# Substitutions in a minibinder against a YkgJ family protein

The target is a YkgJ family cysteine cluster protein from Cytophagales.

Target sequence: MEELVVESPFTEQEICVKCGLCCDGTLFSHAVLQKGERGNLPEKIEQQYGKEGESEFFTLPCAYFEGKCTIYNQKKAVVCSAFRCQLLKTFANGDVSQKDAIKIVTDALKFKAEIYQFYKQTFGVEFKLSFRELLAELNKMSPDTDPPNVPVELLRMKCNIYQTLLIKNFKSIKTFESMIESTVE

Starting binder: QKKKDEKKKKKMEKEIEKLKKILKEAIKKNRILEKILKKIEKYDHPVPDDDDDDEEELDELADILIKLYFDNEEPIDKLYEVIEKFAKQLDEN

Predicted starting complex, target first:
Amino acid sequence: MEELVVESPFTEQEICVKCGLCCDGTLFSHAVLQKGERGNLPEKIEQQYGKEGESEFFTLPCAYFEGKCTIYNQKKAVVCSAFRCQLLKTFANGDVSQKDAIKIVTDALKFKAEIYQFYKQTFGVEFKLSFRELLAELNKMSPDTDPPNVPVELLRMKCNIYQTLLIKNFKSIKTFESMIESTVE
Amino acid sequence: QKKKDEKKKKKMEKEIEKLKKILKEAIKKNRILEKILKKIEKYDHPVPDDDDDDEEELDELADILIKLYFDNEEPIDKLYEVIEKFAKQLDEN
Repeated sequence: MEELVVESPFTEQEICVKCGLCCDGTLFSHAVLQKGERGNLPEKIEQQYGKEGESEFFTLPCAYFEGKCTIYNQKKAVVCSAFRCQLLKTFANGDVSQKDAIKIVTDALKFKAEIYQFYKQTFGVEFKLSFRELLAELNKMSPDTDPPNVPVELLRMKCNIYQTLLIKNFKSIKTFESMIESTVE
Repeated sequence: QKKKDEKKKKKMEKEIEKLKKILKEAIKKNRILEKILKKIEKYDHPVPDDDDDDEEELDELADILIKLYFDNEEPIDKLYEVIEKFAKQLDEN
């Protein structure tokens, strides 16, 4: 067996343990479950179960995330093991060093903290839910006030920049063909 | 002296209105970029690692969007600071 790329799974584990963005409700609002998993999951994940139509999921932030995944090396939902974020794929391909991957993670965590600080400055209270829930809350606010609510619009822009950085570093994007079909409509 | 102060106030109010127009255009541009951002994101849930990802050219698109956002966001930050400073000066008079 050839080692085609790069770093061992242990070095990927060090990046993920420091990150948490896929588990804390920043990258995703929920995680999809496979058929048959319900009833065989860690207890706190079972308590976060949801179903929409035939799709079964658990909500994020994961109850086992406490600044890091507390069950990283234990039995988890299938998706927890089957998903590798774009940063890990880039690291595994040798296109980024472990140090640079950890810096990307650290900068992403810092950017999120700055957004939450700006929220506190804007509304006078701390936002205590996930980043995905923050996006949902902002989407409920009217963007077309006259005069515009400038602090809210600045917050919205900071969130958009952050979401774009998250997609670039940690997620994949739609194919160009898929984007054209959506845009034309 | 009173006449001088009124001229300064009128000039400041005119500059604030100019900056508000620029800010409104920047907000409009951000909304367009936000729609594009929503179209490039595939999923709001993790997808297994064996997914087809042939998207290095589309990573360049994400870089372009990041640059456009930063180019647009920085002017809004600076404009907000200037508008707040001018508004405070007007309220003091």

Every structure and binding outcome here comes from computational prediction, and none has been measured.

1. Q: Would I27S/Y69Q/D77V be considered an affinity-maturing change? A: Yes, predicted affinity improves, and this variant becomes the best design so far. In the binder's first helix, S27 keeps isoleucine's contacts and adds a hydrogen bond to target E153. In the second helix, Y69 rested against target I161, whereas Q69 also reaches M157 and N160 and hydrogen-bonds to T164. Binder V77 trades a salt bridge with target K158 for nonpolar contact with L154. Any of these could contribute to the gain.

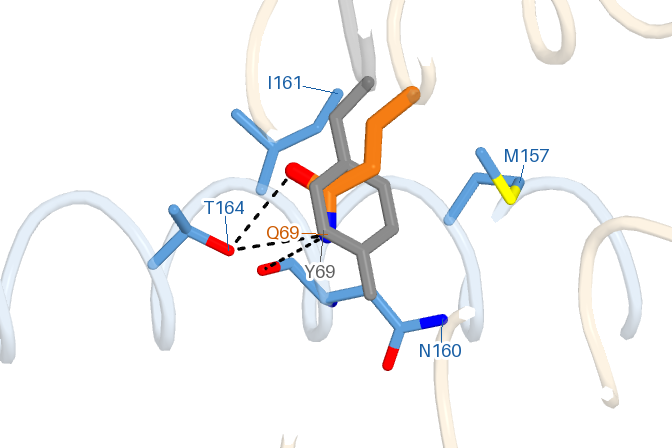
Y69Q beside target M157, N160, I161 and T164, with the old side chain gray, the new one orange and target residues blue. Each close-up shows one of several predicted models, with close polar atoms joined by dashes; the discussion ignores those that don't recur across predictions.

2. Q: What's the effect of K42D/L58I/I66Y on binding? A: Negative, and strongly so in the prediction. Binder K42 lay along target S172, I173 and K174, L58 against I173, and I66 against T164 and L165. The variant cannot be placed reliably, so crowding by the larger tyrosine is only a possibility.

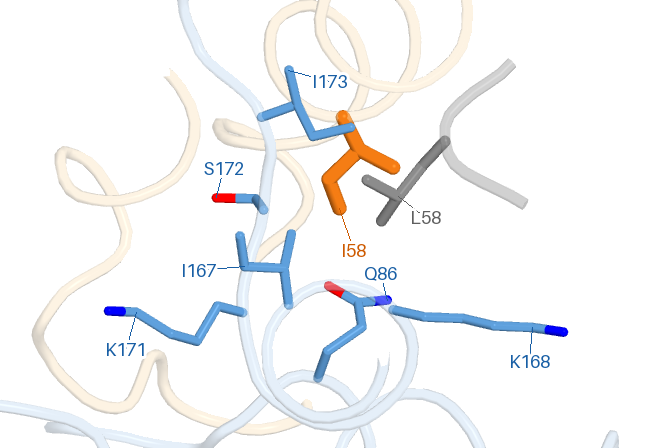
L58I overlaid near target K171, S172 and I173.

3. Q: Does R31L/D44L/E57A confer improved recognition of the target? A: No, predicted recognition is far worse, with no dependable binding arrangement. Leucine can reproduce neither binder R31's salt bridge to target E153 nor D44's side-chain hydrogen bond to target S29. These losses may outweigh any relief from removing binder E57's negative charge near target E177.

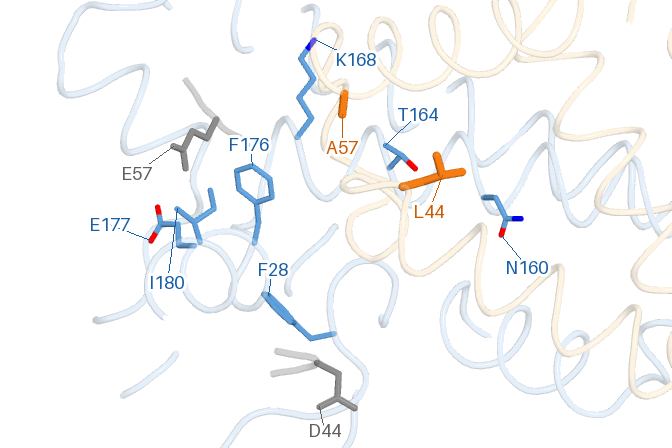
D44L and E57A overlaid with target residues including F28, F176 and E177.

4. Q: Would H45V/L58Y/A62N mature affinity? A: No, it erodes predicted affinity. In the binder's loop, V45 keeps contact with target H30 but loses V32, and Y58 only grazes target I173, where leucine had nestled. Binder N62 gives up alanine's contact with target K168. The binder shifts and loses its S27 hydrogen bond to target E153, suggesting that a poorer local fit can have distant effects.

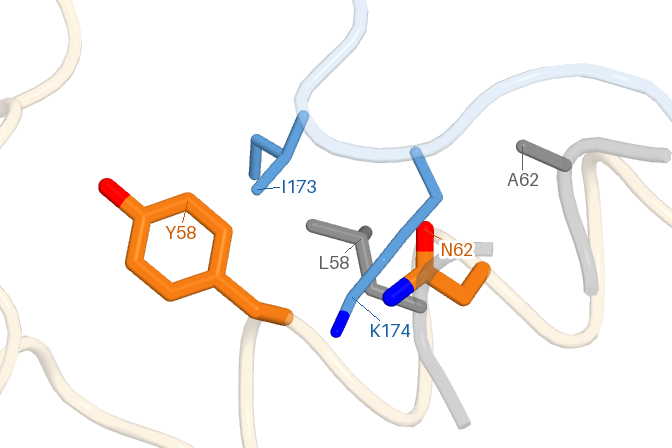
L58Y and A62N overlaid near target I173 and K174.

5. Q: What's the effect of S27D/K39H/F70N on binding? A: Sharply negative in the model, which finds no convincing complex. Aspartate at binder position 27 would put a negative charge beside target E153, while N70 would offer a polar amide to target I161, previously met by phenylalanine. Either could hurt. Binder K39 had only brushed target K174.

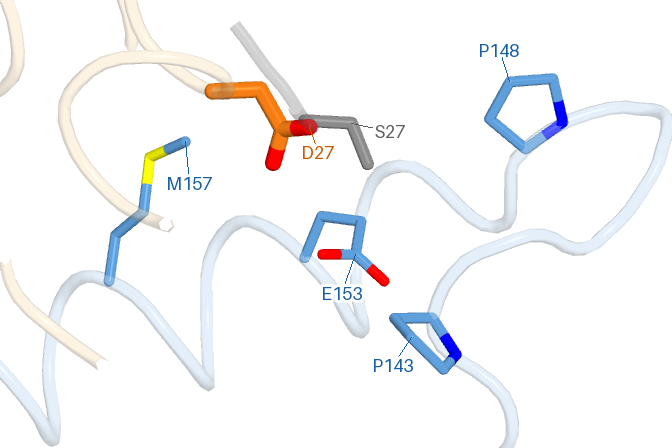
S27D with target P143, P148, E153 and M157.

6. Q: Does E41P improve recognition of the target? A: No, modelled recognition worsens greatly, and the binder's placement becomes uncertain. Binder E41, just past the first helix, formed salt bridges with target R132 and K171 and a hydrogen bond with Q163. Proline cannot make these, and it also restricts the backbone, which may distort the start of the loop.

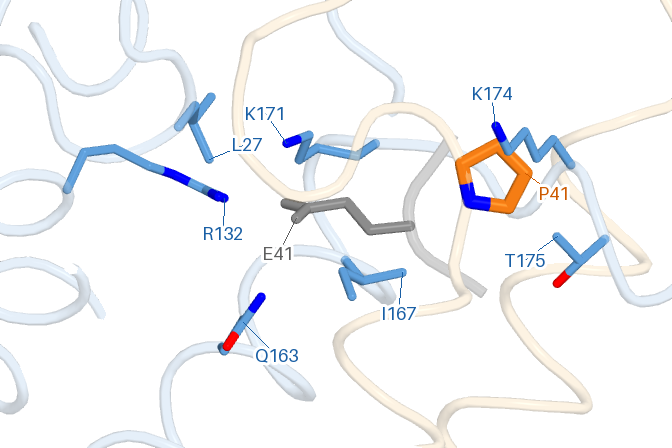
E41P overlaid near target R132, Q163, I167 and K171.

7. Q: Would S27H/K42G/L65H count as affinity maturation? A: No, predicted affinity falls steeply, and no trustworthy complex emerges. Histidine may fit poorly where binder S27 met target E153 or where L65 met target T164. Glycine removes the K42 side chain that lay along target S172 to K174, and could loosen the loop.

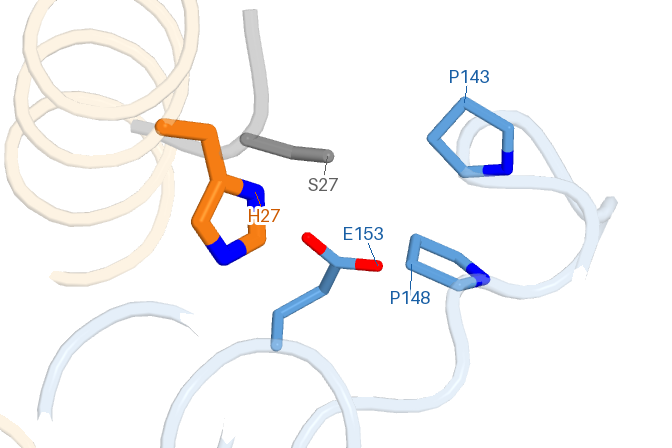
S27H with target P143, P148 and E153.

8. Q: How does R31A/P48Y/D53H affect binding? A: The predicted effect is strongly negative. Alanine removes binder R31's salt bridge to target E153, and tyrosine replaces a compact, rigid proline that sat against target V79 and A82. Binder D53 had no lasting contact. The first two substitutions are the likelier culprits, but there is no reliable structure to check.

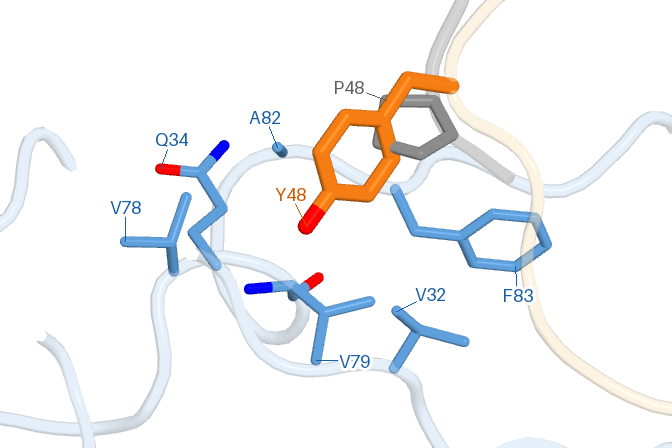
P48Y near target V79, A82 and F83.

9. Q: Does K39E/E41M/D54A confer better recognition? A: No, computed recognition is much worse. Binder M41 stays against target I167 and K171 but loses glutamate's polar interactions, while positions 39 and 54 have little contact before or after. Nearby, binder I40 loses its backbone hydrogen bond with target K174, and K42 leaves target S172 and I173. This loosening may matter more than the missing salt bridges.

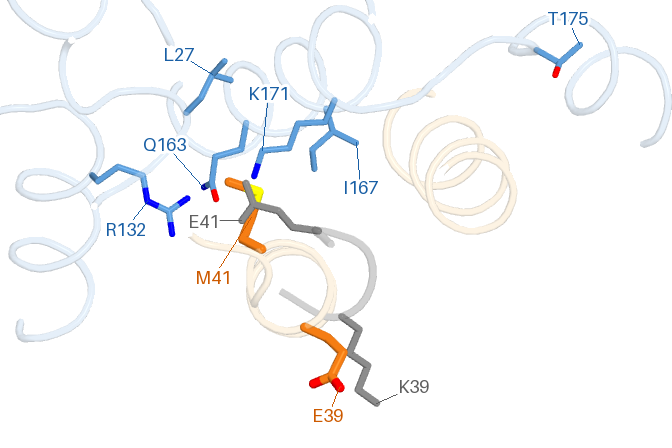
E41M and K39E with target R132, Q163, I167 and K171.

10. Q: Would K39R/N72D/I76E be an affinity-maturing change? A: No, it severely erodes predicted affinity. Binder D72 loses asparagine's contact with target M157, E76 loses isoleucine's with target L154, and R39 finds no steady partner. The binder shifts, plausibly because the new acidic groups are ill suited to this hydrophobic patch.

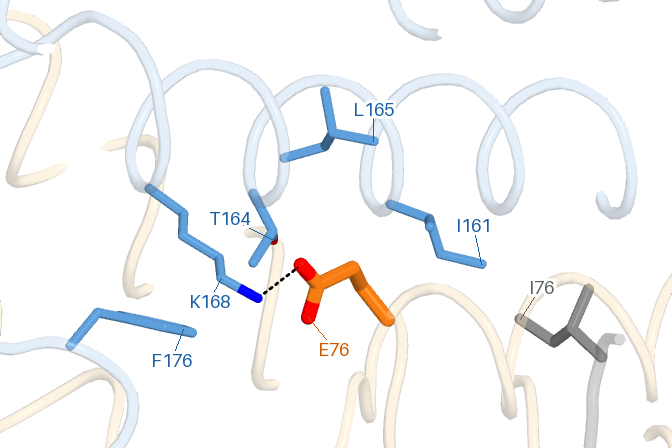
I76E overlaid near target I161, T164 and L165.

11. Q: What's the effect of Y43S/L58Q/I76N on binding? A: Very negative, according to the prediction. Binder Q58 gains a hydrogen bond to the backbone of target I173, but position 43 loses its backbone hydrogen bond to target K171, and N76 leaves target L154. The binder moves, again hinting that position 76 is better kept nonpolar.

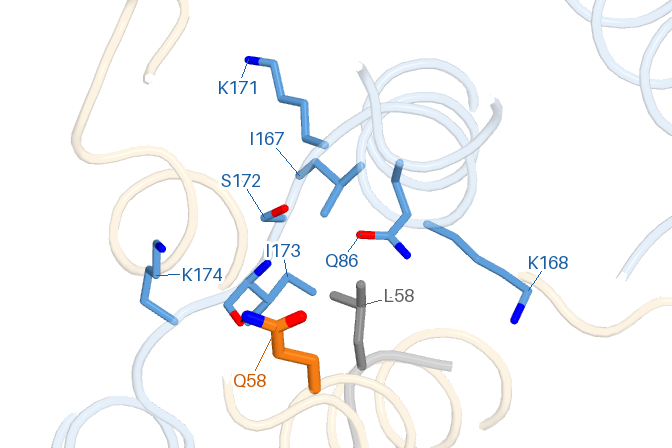
L58Q near target K171, S172, I173 and K174.

12. Q: Does L23V confer improved recognition of the target? A: Yes, predicted recognition improves, and L23V joins the best design so far. The smaller valine still meets target P148 and V150. Far away, binder D49 gains a backbone hydrogen bond with target A82 and a salt bridge with R84, while binder R31 no longer sits near the like-charged target R156. Valine may let the binder settle better, although binder N30 loses a hydrogen bond to target E153.

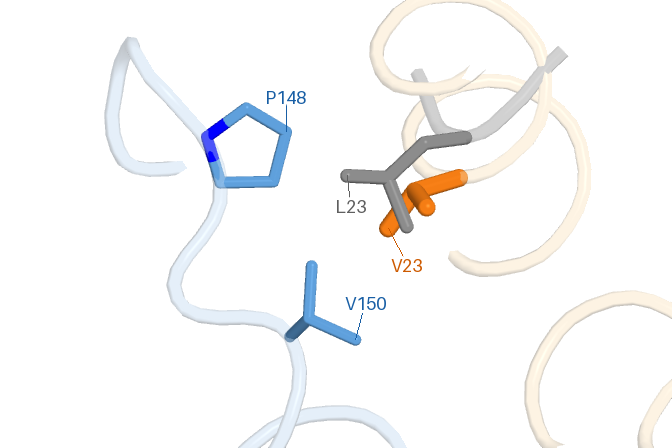
L23V with target P148 and V150.

13. Q: Would K20Y/F70T/Y80H mature affinity? A: No, expected affinity drops sharply. Binder Y20 adds contact with target V150, but T70 loses target I161. Binder H80 merely skims target L154, where tyrosine had engaged F118, P151 and L154. The binder shifts, perhaps because its second helix has lost aromatic packing.

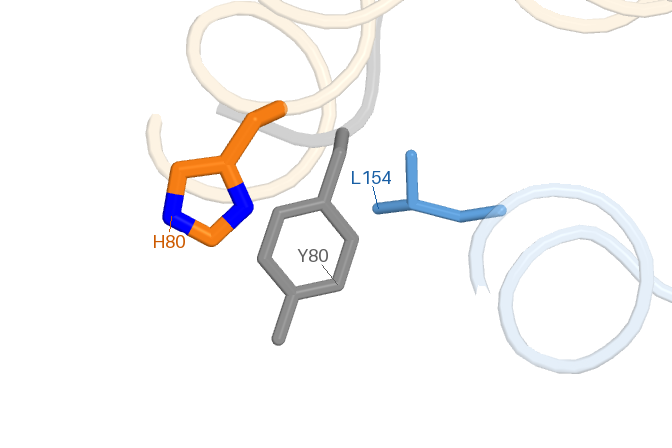
Y80H overlaid beside target L154.

14. Q: What does E41R/E57D/I66F do to binding? A: The modelled effect is heavily negative, leaving no credible placement. Arginine reverses the charge facing target R132 and K171, inviting repulsion, and phenylalanine may be too bulky for isoleucine's place against target T164 and L165. Binder E57 had only marginal contact.

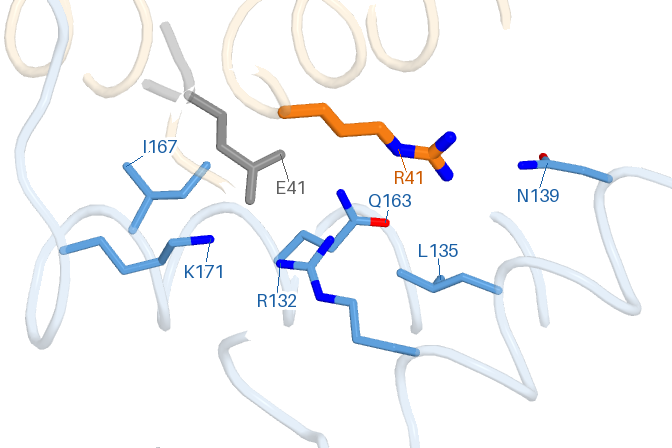
E41R overlaid near target R132, I167 and K171.

15. Q: Does N72R improve recognition? A: No, predicted recognition is far poorer. Binder N72 only brushed target M157, and arginine makes no stable contact, yet the binder shifts and its K42 separates from target S172 and I173. The local contacts do not explain so large a loss.

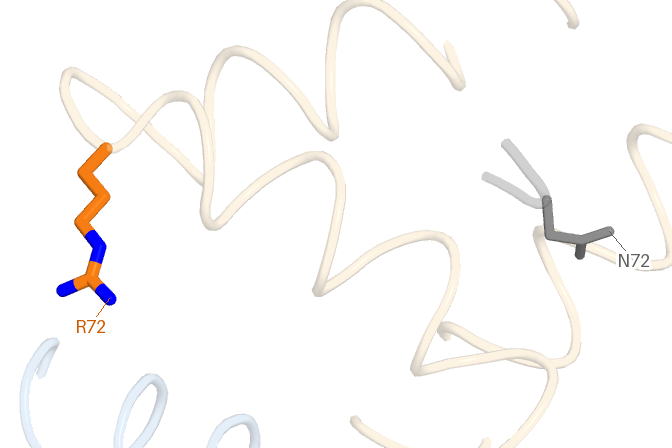
N72R in an overlay, with no target residue close enough to draw.

16. Q: Would D54N/E55P/I66G be considered affinity-maturing? A: No, computed affinity erodes greatly. Binder N54 and P55 both reach target I173, improving on faint contacts, but glycine removes the I66 side chain from target T164 and L165. Glycine also tends to destabilize helices, so its cost may exceed any gain in the loop.

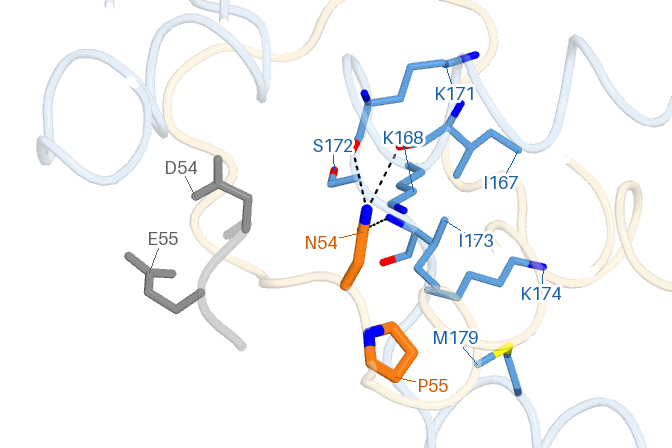
D54N and E55P overlaid near target S172, I173 and K174.

17. Q: What's the effect of K20Y/E41V/E73F on binding? A: Positive, as predicted by the model, and all three are kept. Binder Y20 retains target P147 and P148 and adds V150. V41 gives up its salt bridges but stays against target I167 and K171. F73 loses a salt bridge to target K158 and lays a nonpolar ring across L154, M157, K158 and I161, probably a better match for that largely hydrophobic surface. No substitution can take sole credit, and K20Y also appears in the unsuccessful variant 13.

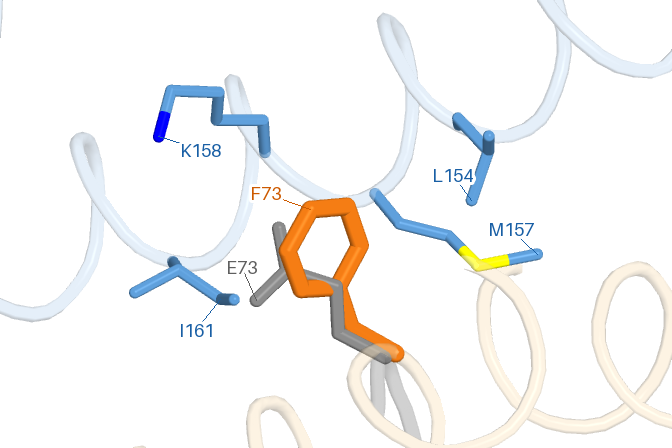
E73F with target L154, M157, K158 and I161.

The best design overall is variant 17, which carries K20Y/L23V/I27S/E41V/Y69Q/E73F/D77V. It is predicted to bind far better than the starting design, with a confidently modelled interface.

Final binder: QKKKDEKKKKKMEKEIEKLYKIVKEASKKNRILEKILKKIVKYDHPVPDDDDDDEEELDELADILIKLQFDNFEPIVKLYEVIEKFAKQLDEN

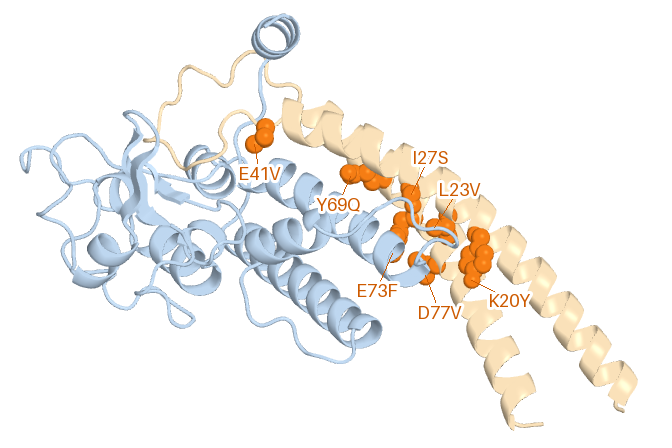
The final complex, with the target pale blue, the binder pale orange and side chains that differ from the start as orange spheres.

The predictions favor a binder that covers target L154, M157 and I161 with hydrophobic side chains, here F70, F73, I76, V77 and Y80. Beside these, binder L65 and I66 rest against target T164, and Q69 supplies a hydrogen bond to it. On the first helix, aromatic Y20 and compact V23 suit the target's P147 to V150 stretch, while small, polar S27 hydrogen-bonds to target E153 and positive R31 pairs with target D144.

The favored binder also makes backbone hydrogen bonds from I40 and K42 to target K174 and S172. Its P46 sits among target F28, A31, V79 and F83, and its acidic D49 pairs with target R84 and K89. Binder position 41 accommodates glutamate or valine, so salt bridges there appear dispensable.

The clearest substitutions to avoid are E41P and N72R, each unfavorable alone. With less certainty, because they come from combined changes, the predictions also argue against polar replacements at binder positions 70 and 76, glycine or aromatics at 66, aspartate or histidine at 27, arginine at 41, and removing R31 or K42.